# Side-chain swaps in a minibinder against an ArpU family transcriptional regulator

The target is an ArpU family transcriptional regulator from Paenibacillus.

Target sequence: MSVMYMMEELFPKATKADIARAKEDLRKYREDKQKVLLFESEPPETEIQIRRQAALIKSTRRIERAISQITFADVRSVMEYRFLKGNSRAATILYFSGWHCCEKTIDRKITEGILSVADTLLYLD

Starting binder sequence: SDELTEEEKEEKRIILMGFRAEVLALHDILVDLNAMTSELTDQLGDVYELFKDYKNNPTKKSFKKAYDAFVDLIAAMKAELAAQ

In silico complex, binder last:
């Protein structure tokens, strides 16, 4: 009991709240990344802009790192296409389904990827 | 009848997979240009549903619906690309 409790505290699993936060961060990634790229071409000048840049860089890098840590290449590829490149669900399913893979398979990979990201984000500051 | 032979199904699969490839190529270009409009995104979703309908129930009628929808989407995507 005690050893099991300690292992759970050191290596927590994502809760429903953690998953919801990860979904939101994934959905925002494309917009936030575009703002990071804007600051690269038009450097921030005010204190507010510098703080915004730092926050955007942190949030986008956390998502990129979390997706890169997805173990299965097929899940990672779907997540990159869906969230890093910012493609619609229909476009993602069209791209990965081909003829023999069904929509539910792609949706399941997205669900697995979101769970993996949510778990990984618990360990990234 | 509305039924397709196995040879006809294979021929139509090759056609729709070709359209799929063309849509995905145009989509990739339009996304990179930030030119995928909400109208094109909705139309792509409609095309996907008709493509899925044909896969689940391959008939002459379901093929024509998917075929016509792909042709219309490809034309719309090409028109948007030309407007850039």
């Amino acid at each position: 009991m005690s050893v099991m409790y300690m292992m759970e505290e050191l290596f927590p699993k994502a809760t429903k709240a953690d998953i919801a936060r990860a979904k939101e961060d994934l959905r925002k990634y494309r917009e936030d990344k575009q703002k990071v790229l804007l600051f690269e071409s038009e450097p921030p000048e005010t204190e507010i802009q510098i703080r915004r840049q730092a926050a955007l860089i942190k949030s986008t890098r956390r998502i990129e790192r979390a997706i890169s840590q997805i173990t299965f290449a097929d899940v990672r590829s779907v997540m990159e296409y869906r969230f890093l490149k910012g493609n619609s669900r229909a476009a993602t399913i069209l791209y990965f389904s081909g003829w023999h893979c069904c929509e539910k398979t792609i949706d399941r990979k997205i669900t697995e990827g979101i769970l993996s990201v949510a778990d990984t984000l618990l360990y990234l500051d | 009848s509305d039924e397709l032979t196995e040879e006809e199904k294979e021929e139509k699969r090759i056609i729709l997979m070709g359209f799929r490839a063309e849509v995905l190529a145009l989509h990739d270009i339009l996304v990179d240009l930030n030119a995928m409009t909400s109208e094109l995104t909705d139309q792509l979703g409609d095309v996907y549903e008709l493509f899925k309908d044909y896969k689940n129930n391959p008939t002459k009628k379901s093929f024509k619906k998917a075929y016509d929808a792909f042709v219309d989407l490809i034309a719309a995507m090409k028109a948007e690309l030309a407007a850039q």

All structures and outcomes described here come from computation, and no affinity has been measured.

## L44V/K52R/K55L

The L44V/K52R/K55L variant is predicted to bind far more weakly than the starting design, which remains the reference. In the reference, the binder's second helix sets Leu44 against target Ala90 and Ala91, and Lys52 in a salt bridge with target Glu103. Binder Lys55 lies along target Trp99 and hydrogen-bonds to the backbone of target Gly98. A leucine side chain cannot make that bond, but the variant has no reliable bound model in which to trace the loss.

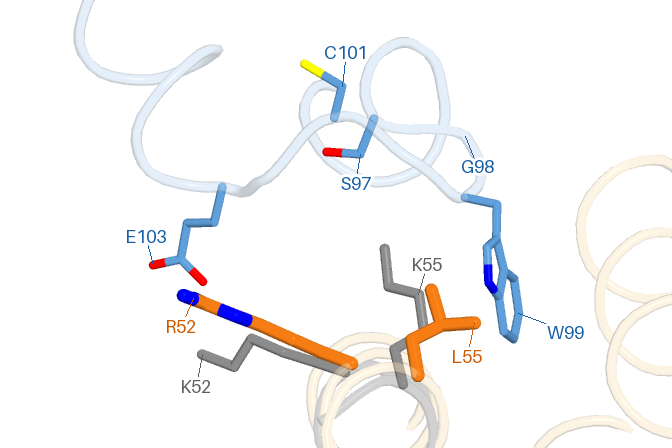
K55L and K52R laid onto the reference pose near target Gly98, Trp99 and Glu103, with old side chains gray, new ones orange and target residues blue. Dashes in these pictures mark polar contacts in a single prediction; the text counts only contacts that most of the models share.

## D28K/L44F/Y48F

Predicted affinity is much lower for D28K/L44F/Y48F, and its position on the target is uncertain. Binder Asp28 originally pairs with target Lys85, which a lysine could repel. Phenylalanine at binder position 48 lacks the hydroxyl that bonds to target Glu103, while at 44 it may crowd target Ala90 and Ala91. These possible costs cannot be separated.

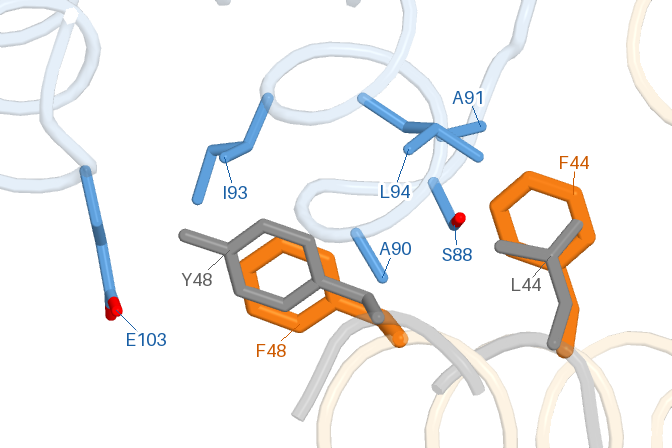
Y48F and L44F beside target Ala90, Ala91, Ile93 and Glu103.

## R20E/L24S/K52G

With R20E/L24S/K52G, the binder is expected to bind far more weakly. In the reference, binder Arg20 hydrogen-bonds to the backbone of target Leu94 and Tyr95, and binder Leu24 rests against the same residues. Glutamate cannot replace arginine as a donor, serine offers little nonpolar surface, and glycine removes the charge facing target Glu103. All are plausible causes, though no dependable complex emerges to check them.

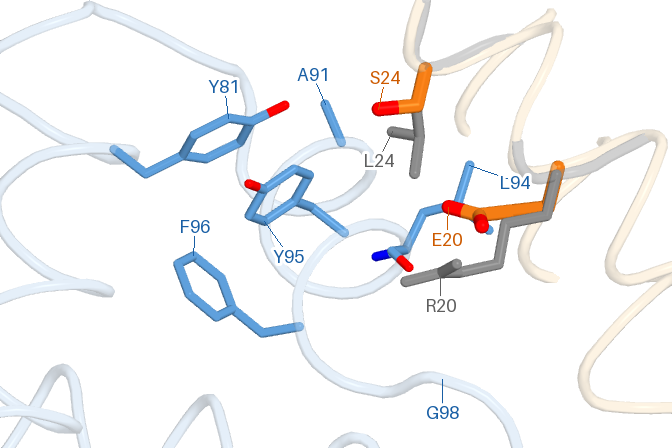
R20E and L24S superimposed on the reference pose, near target Leu94 and Tyr95.

## R13E/V23D/L24Q

The first-helix swaps R13E/V23D/L24Q lower predicted affinity sharply, leaving the binding mode unresolved. Binder Arg13 originally leans on target Trp99, and binder Val23 only grazes target Leu94. Aspartate and glutamine at binder positions 23 and 24 would bring polar groups to the target's Leu94 and Tyr95 patch, where shedding their water is probably costly.

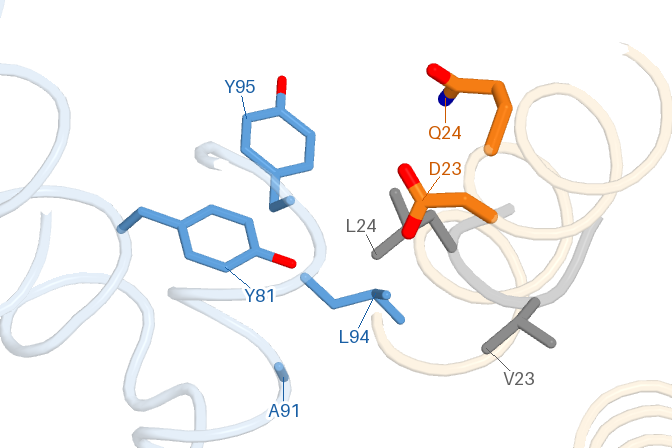
L24Q and V23D placed on the reference pose beside target Ala91, Leu94 and Tyr95.

## M17Q/R20E/K52R

M17Q/R20E/K52R is predicted to bind much more weakly and cannot be placed with confidence. Binder Met17, which covers target Gly98 and Trp99 in the reference, becomes more polar, while position 52 keeps its positive charge. The binder again loses Arg20, suggesting that its bonds to the target backbone matter, although R20E is not tested alone.

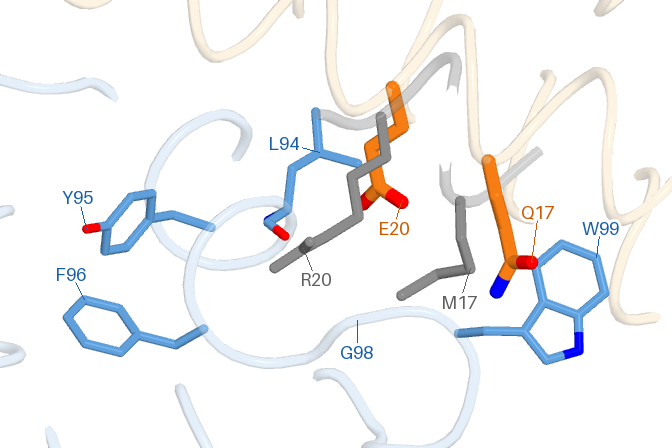
R20E and M17Q with target Leu94, Tyr95, Gly98 and Trp99.

## V23D/L24F/K55V

For V23D/L24F/K55V, computed affinity is far lower, with no trustworthy bound arrangement. Phenylalanine keeps binder position 24 hydrophobic but may fit poorly against target Leu94 and Tyr95. The charge introduced next to it could equally contribute, as could valine's inability to replace the bond from binder Lys55 to target Gly98.

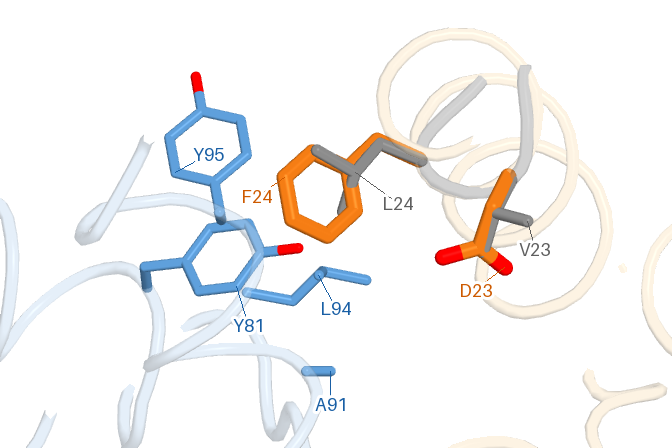
L24F and V23D overlaid on the reference pose near target Leu94 and Tyr95.

## R13K

R13K leaves predicted affinity about the same, and the reference is retained. Binder Lys13 lies against target Trp99 as arginine does. Both have a long aliphatic stem and a positive tip, features that generally suit an aromatic neighbour.

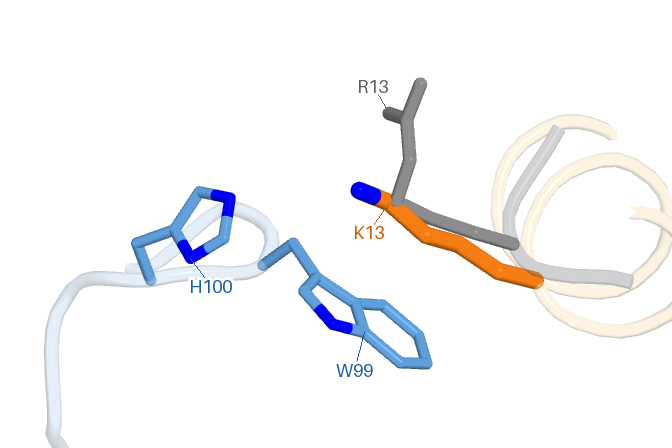
R13K next to target Trp99 and His100.

## R13K/Y48L/K52V

R13K/Y48L/K52V is predicted to bind more tightly and becomes the reference, carrying all three swaps forward. Where binder Tyr48 touches target Ile93 and bonds to target Glu103, its replacement Leu48 nestles among target Ala90, Ile93 and Leu94. Binder Val52 still touches target Glu103, without the salt bridge, and binder Val23 now makes firmer contact with target Leu94. Binder Lys13 stays on target Trp99.

Since R13K alone is neutral, the gain probably comes from one or both of the other swaps. Better hydrophobic packing appears to outweigh the lost polar interactions.

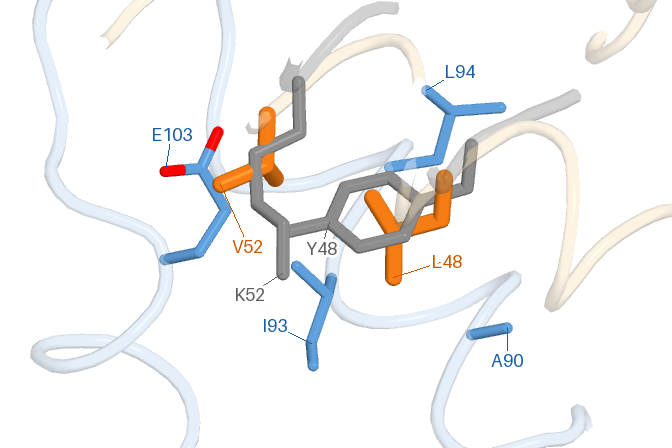
Y48L and K52V facing target Ala90, Ile93, Leu94 and Glu103.

## V23N/D28V/L44W

Against the new reference, V23N/D28V/L44W has much lower predicted affinity and no well-defined complex. Tryptophan may be too large for the place binder Leu44 occupies on target Ala90 and Ala91, and binder Asn23 would put an amide beside target Leu94. Binder Asp28 only brushes target Tyr81 in this reference, so its contacts say little about D28V.

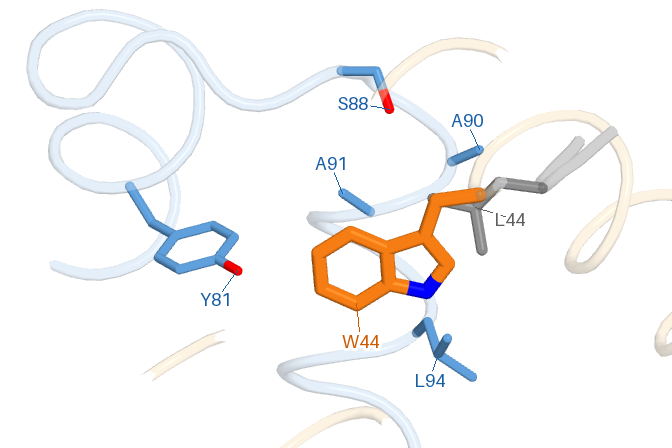
L44W near target Ser88, Ala90 and Ala91.

## L50A

The L50A variant is predicted to bind about as tightly as the reference and is not carried forward. Neither leucine nor alanine at this position on the binder's second helix makes lasting contact with the target.

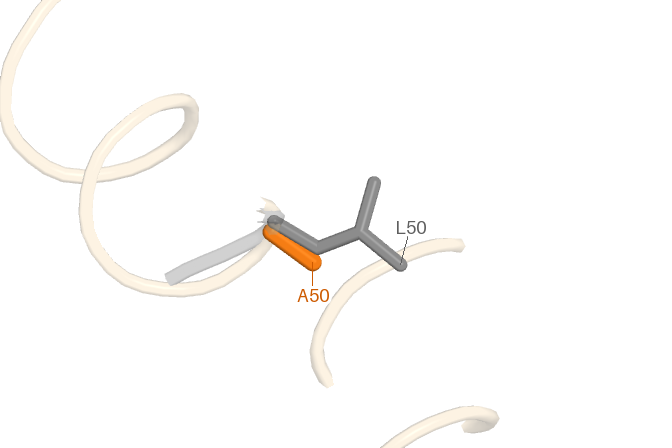
L50A, with no target residue near enough to be drawn.

## R20M/L44Y/V52E

Modelled affinity falls steeply with R20M/L44Y/V52E, and the bound orientation is unclear. Methionine cannot reproduce the bonds from binder Arg20 to the backbone of target Leu94 and Tyr95. Binder Tyr44 would add bulk over target Ala90 and Ala91, and binder Glu52 would face the like charge of target Glu103. Any of these could contribute.

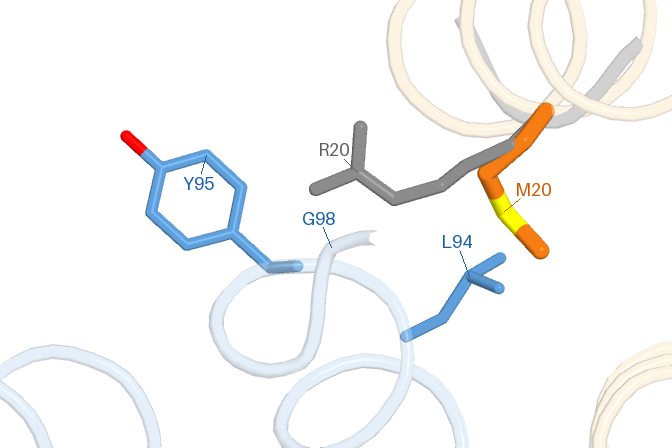
R20M laid onto the reference pose beside target Leu94, Tyr95 and Gly98.

## K61T

K61T makes little difference to predicted affinity, so the reference stands. The position is on the binder's third helix, where neither side chain steadily engages the target.

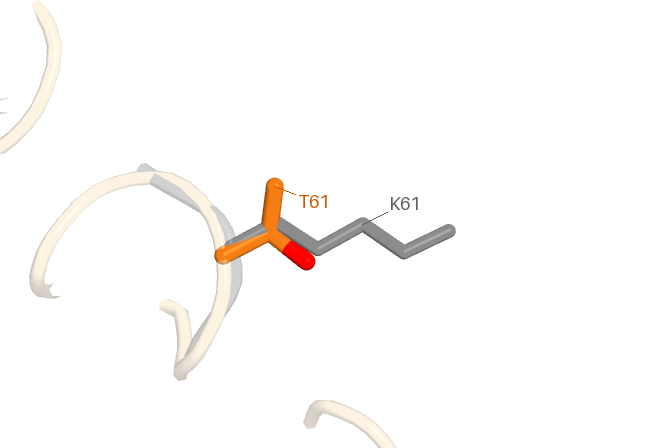
K61T, with no target residue within drawing range.

## H27N

The single swap H27N is predicted to bind far more tightly, and this variant becomes the reference. His27, on the binder's first helix, rests against target Asn87 and Ala91, whereas the smaller Asn27 hydrogen-bonds to target Asn87. Nearby, binder Asp28 regains its salt bridge with target Lys85, and binder Asp32 joins it. The gain belongs to this swap, plausibly because the compact amide both finds a partner and lets the neighbouring acids approach the target lysine.

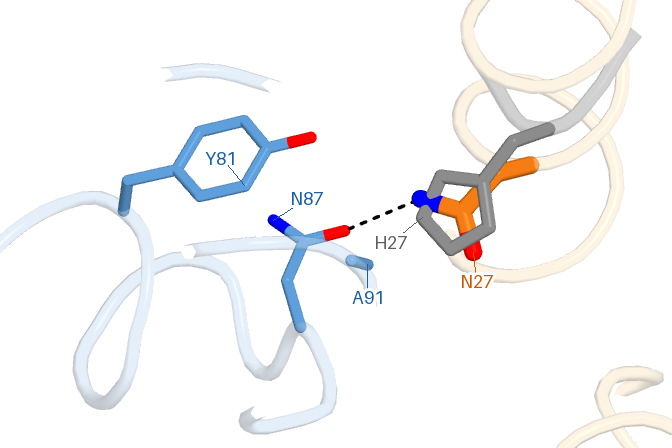
H27N with target Tyr81, Asn87 and Ala91.

## N27Y/N34D/V52K

Much weaker binding is predicted for N27Y/N34D/V52K. Binder Tyr27 still bonds to target Asn87 and also touches target Ala91, but binder Asp28 and Asp32 lose their salt bridges to target Lys85. Binder Lys52 restores the ion pair with target Glu103, yet binder Glu49 now sits near that same negative charge, and binder Leu48 loses contact with target Leu94. In a binder loop, N34D removes a marginal contact with target Gln34. A hydrogen bond from position 27 is apparently not enough to preserve the surrounding interface.

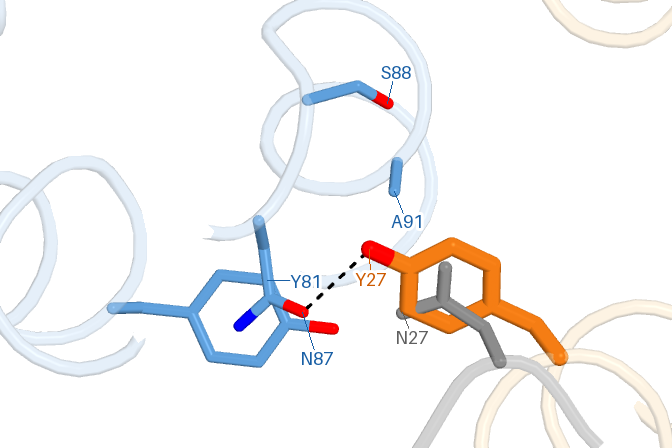
N27Y beside target Tyr81, Asn87, Ser88 and Ala91.

## N27F

On its own, N27F gives far lower predicted affinity, with no convincing placement on the target. Phenylalanine cannot make the side-chain bond from binder Asn27 to target Asn87, and it adds bulk. Together with the histidine and tyrosine results, this suggests that the site suits a small polar group better than a ring.

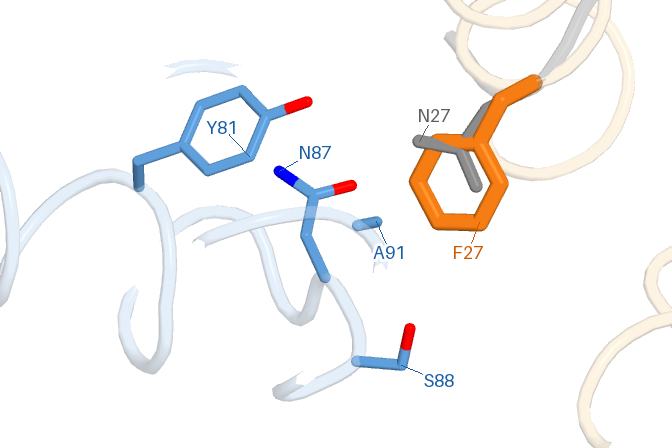
N27F near target Tyr81, Asn87, Ser88 and Ala91.

## M17E/L48Y/K55R

M17E/L48Y/K55R is predicted to bind more weakly than the reference. Binder Glu17 keeps methionine's contact with target Trp99 but not with target Gly98. Binder Tyr48 touches target Ile93 and Glu103, giving up leucine's contacts with target Ala90 and Leu94. Binder Arg55 preserves lysine's interactions and adds a hydrogen bond to the backbone of target Cys101. That addition seemingly fails to offset the lost packing, although no swap is isolated.

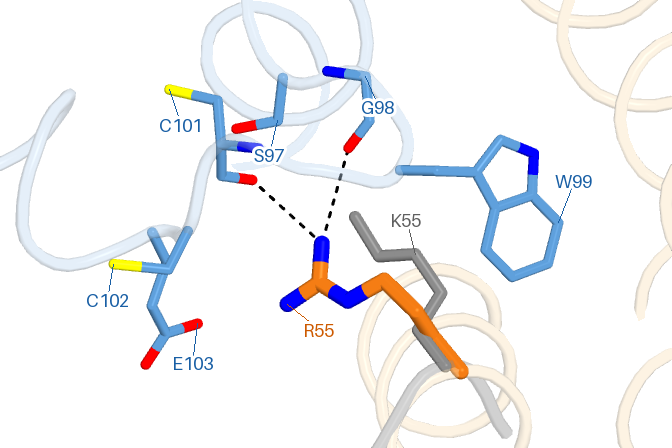
K55R with target Gly98, Trp99 and Cys101.

## R13K/H27N/Y48L/K52V and the target's preferences

The best design overall carries R13K/H27N/Y48L/K52V. It is predicted to bind far more tightly than the starting design, with a confidently modelled interface.

Final binder sequence: SDELTEEEKEEKKIILMGFRAEVLALNDILVDLNAMTSELTDQLGDVLELFVDYKNNPTKKSFKKAYDAFVDLIAAMKAELAAQ

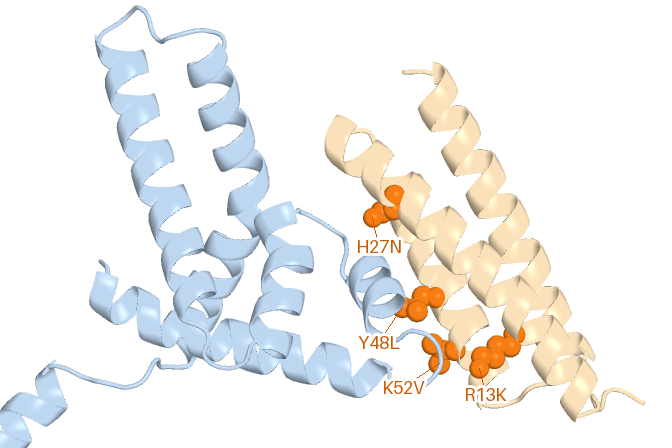
The whole final complex, with the target pale blue, the binder pale orange and side chains that differ from the start as orange spheres.

The predictions favor a hydrophobic centre across the binder's first two helices, with Leu24, Leu44, Leu48 and Phe51 covering target Ala90, Ala91, Ile93, Leu94 and Tyr95. Target Trp99 is met by long or aromatic binder side chains: lysine or arginine at 13, Met17, Phe51, Tyr54 and Lys55. Binder Arg20 and Lys55 also supply hydrogen bonds to the target backbone. Most of these assignments rest on modelled contacts and combined swaps.

The clearest predicted preference is for asparagine at binder position 27, bonded to target Asn87, with binder Asp28 and Asp32 paired to target Lys85. A salt bridge to target Glu103 appears dispensable when the binder has Leu48 and Val52, and the swaps at binder positions 50 and 61 offer no predicted gain.

The predictions disfavor aromatic rings at binder position 27. More tentatively, because the swaps come in combinations, they favor keeping Arg20, Leu24 and Leu44, and avoiding polar replacements at binder positions 17 and 23 or like charges opposite target Lys85 and Glu103.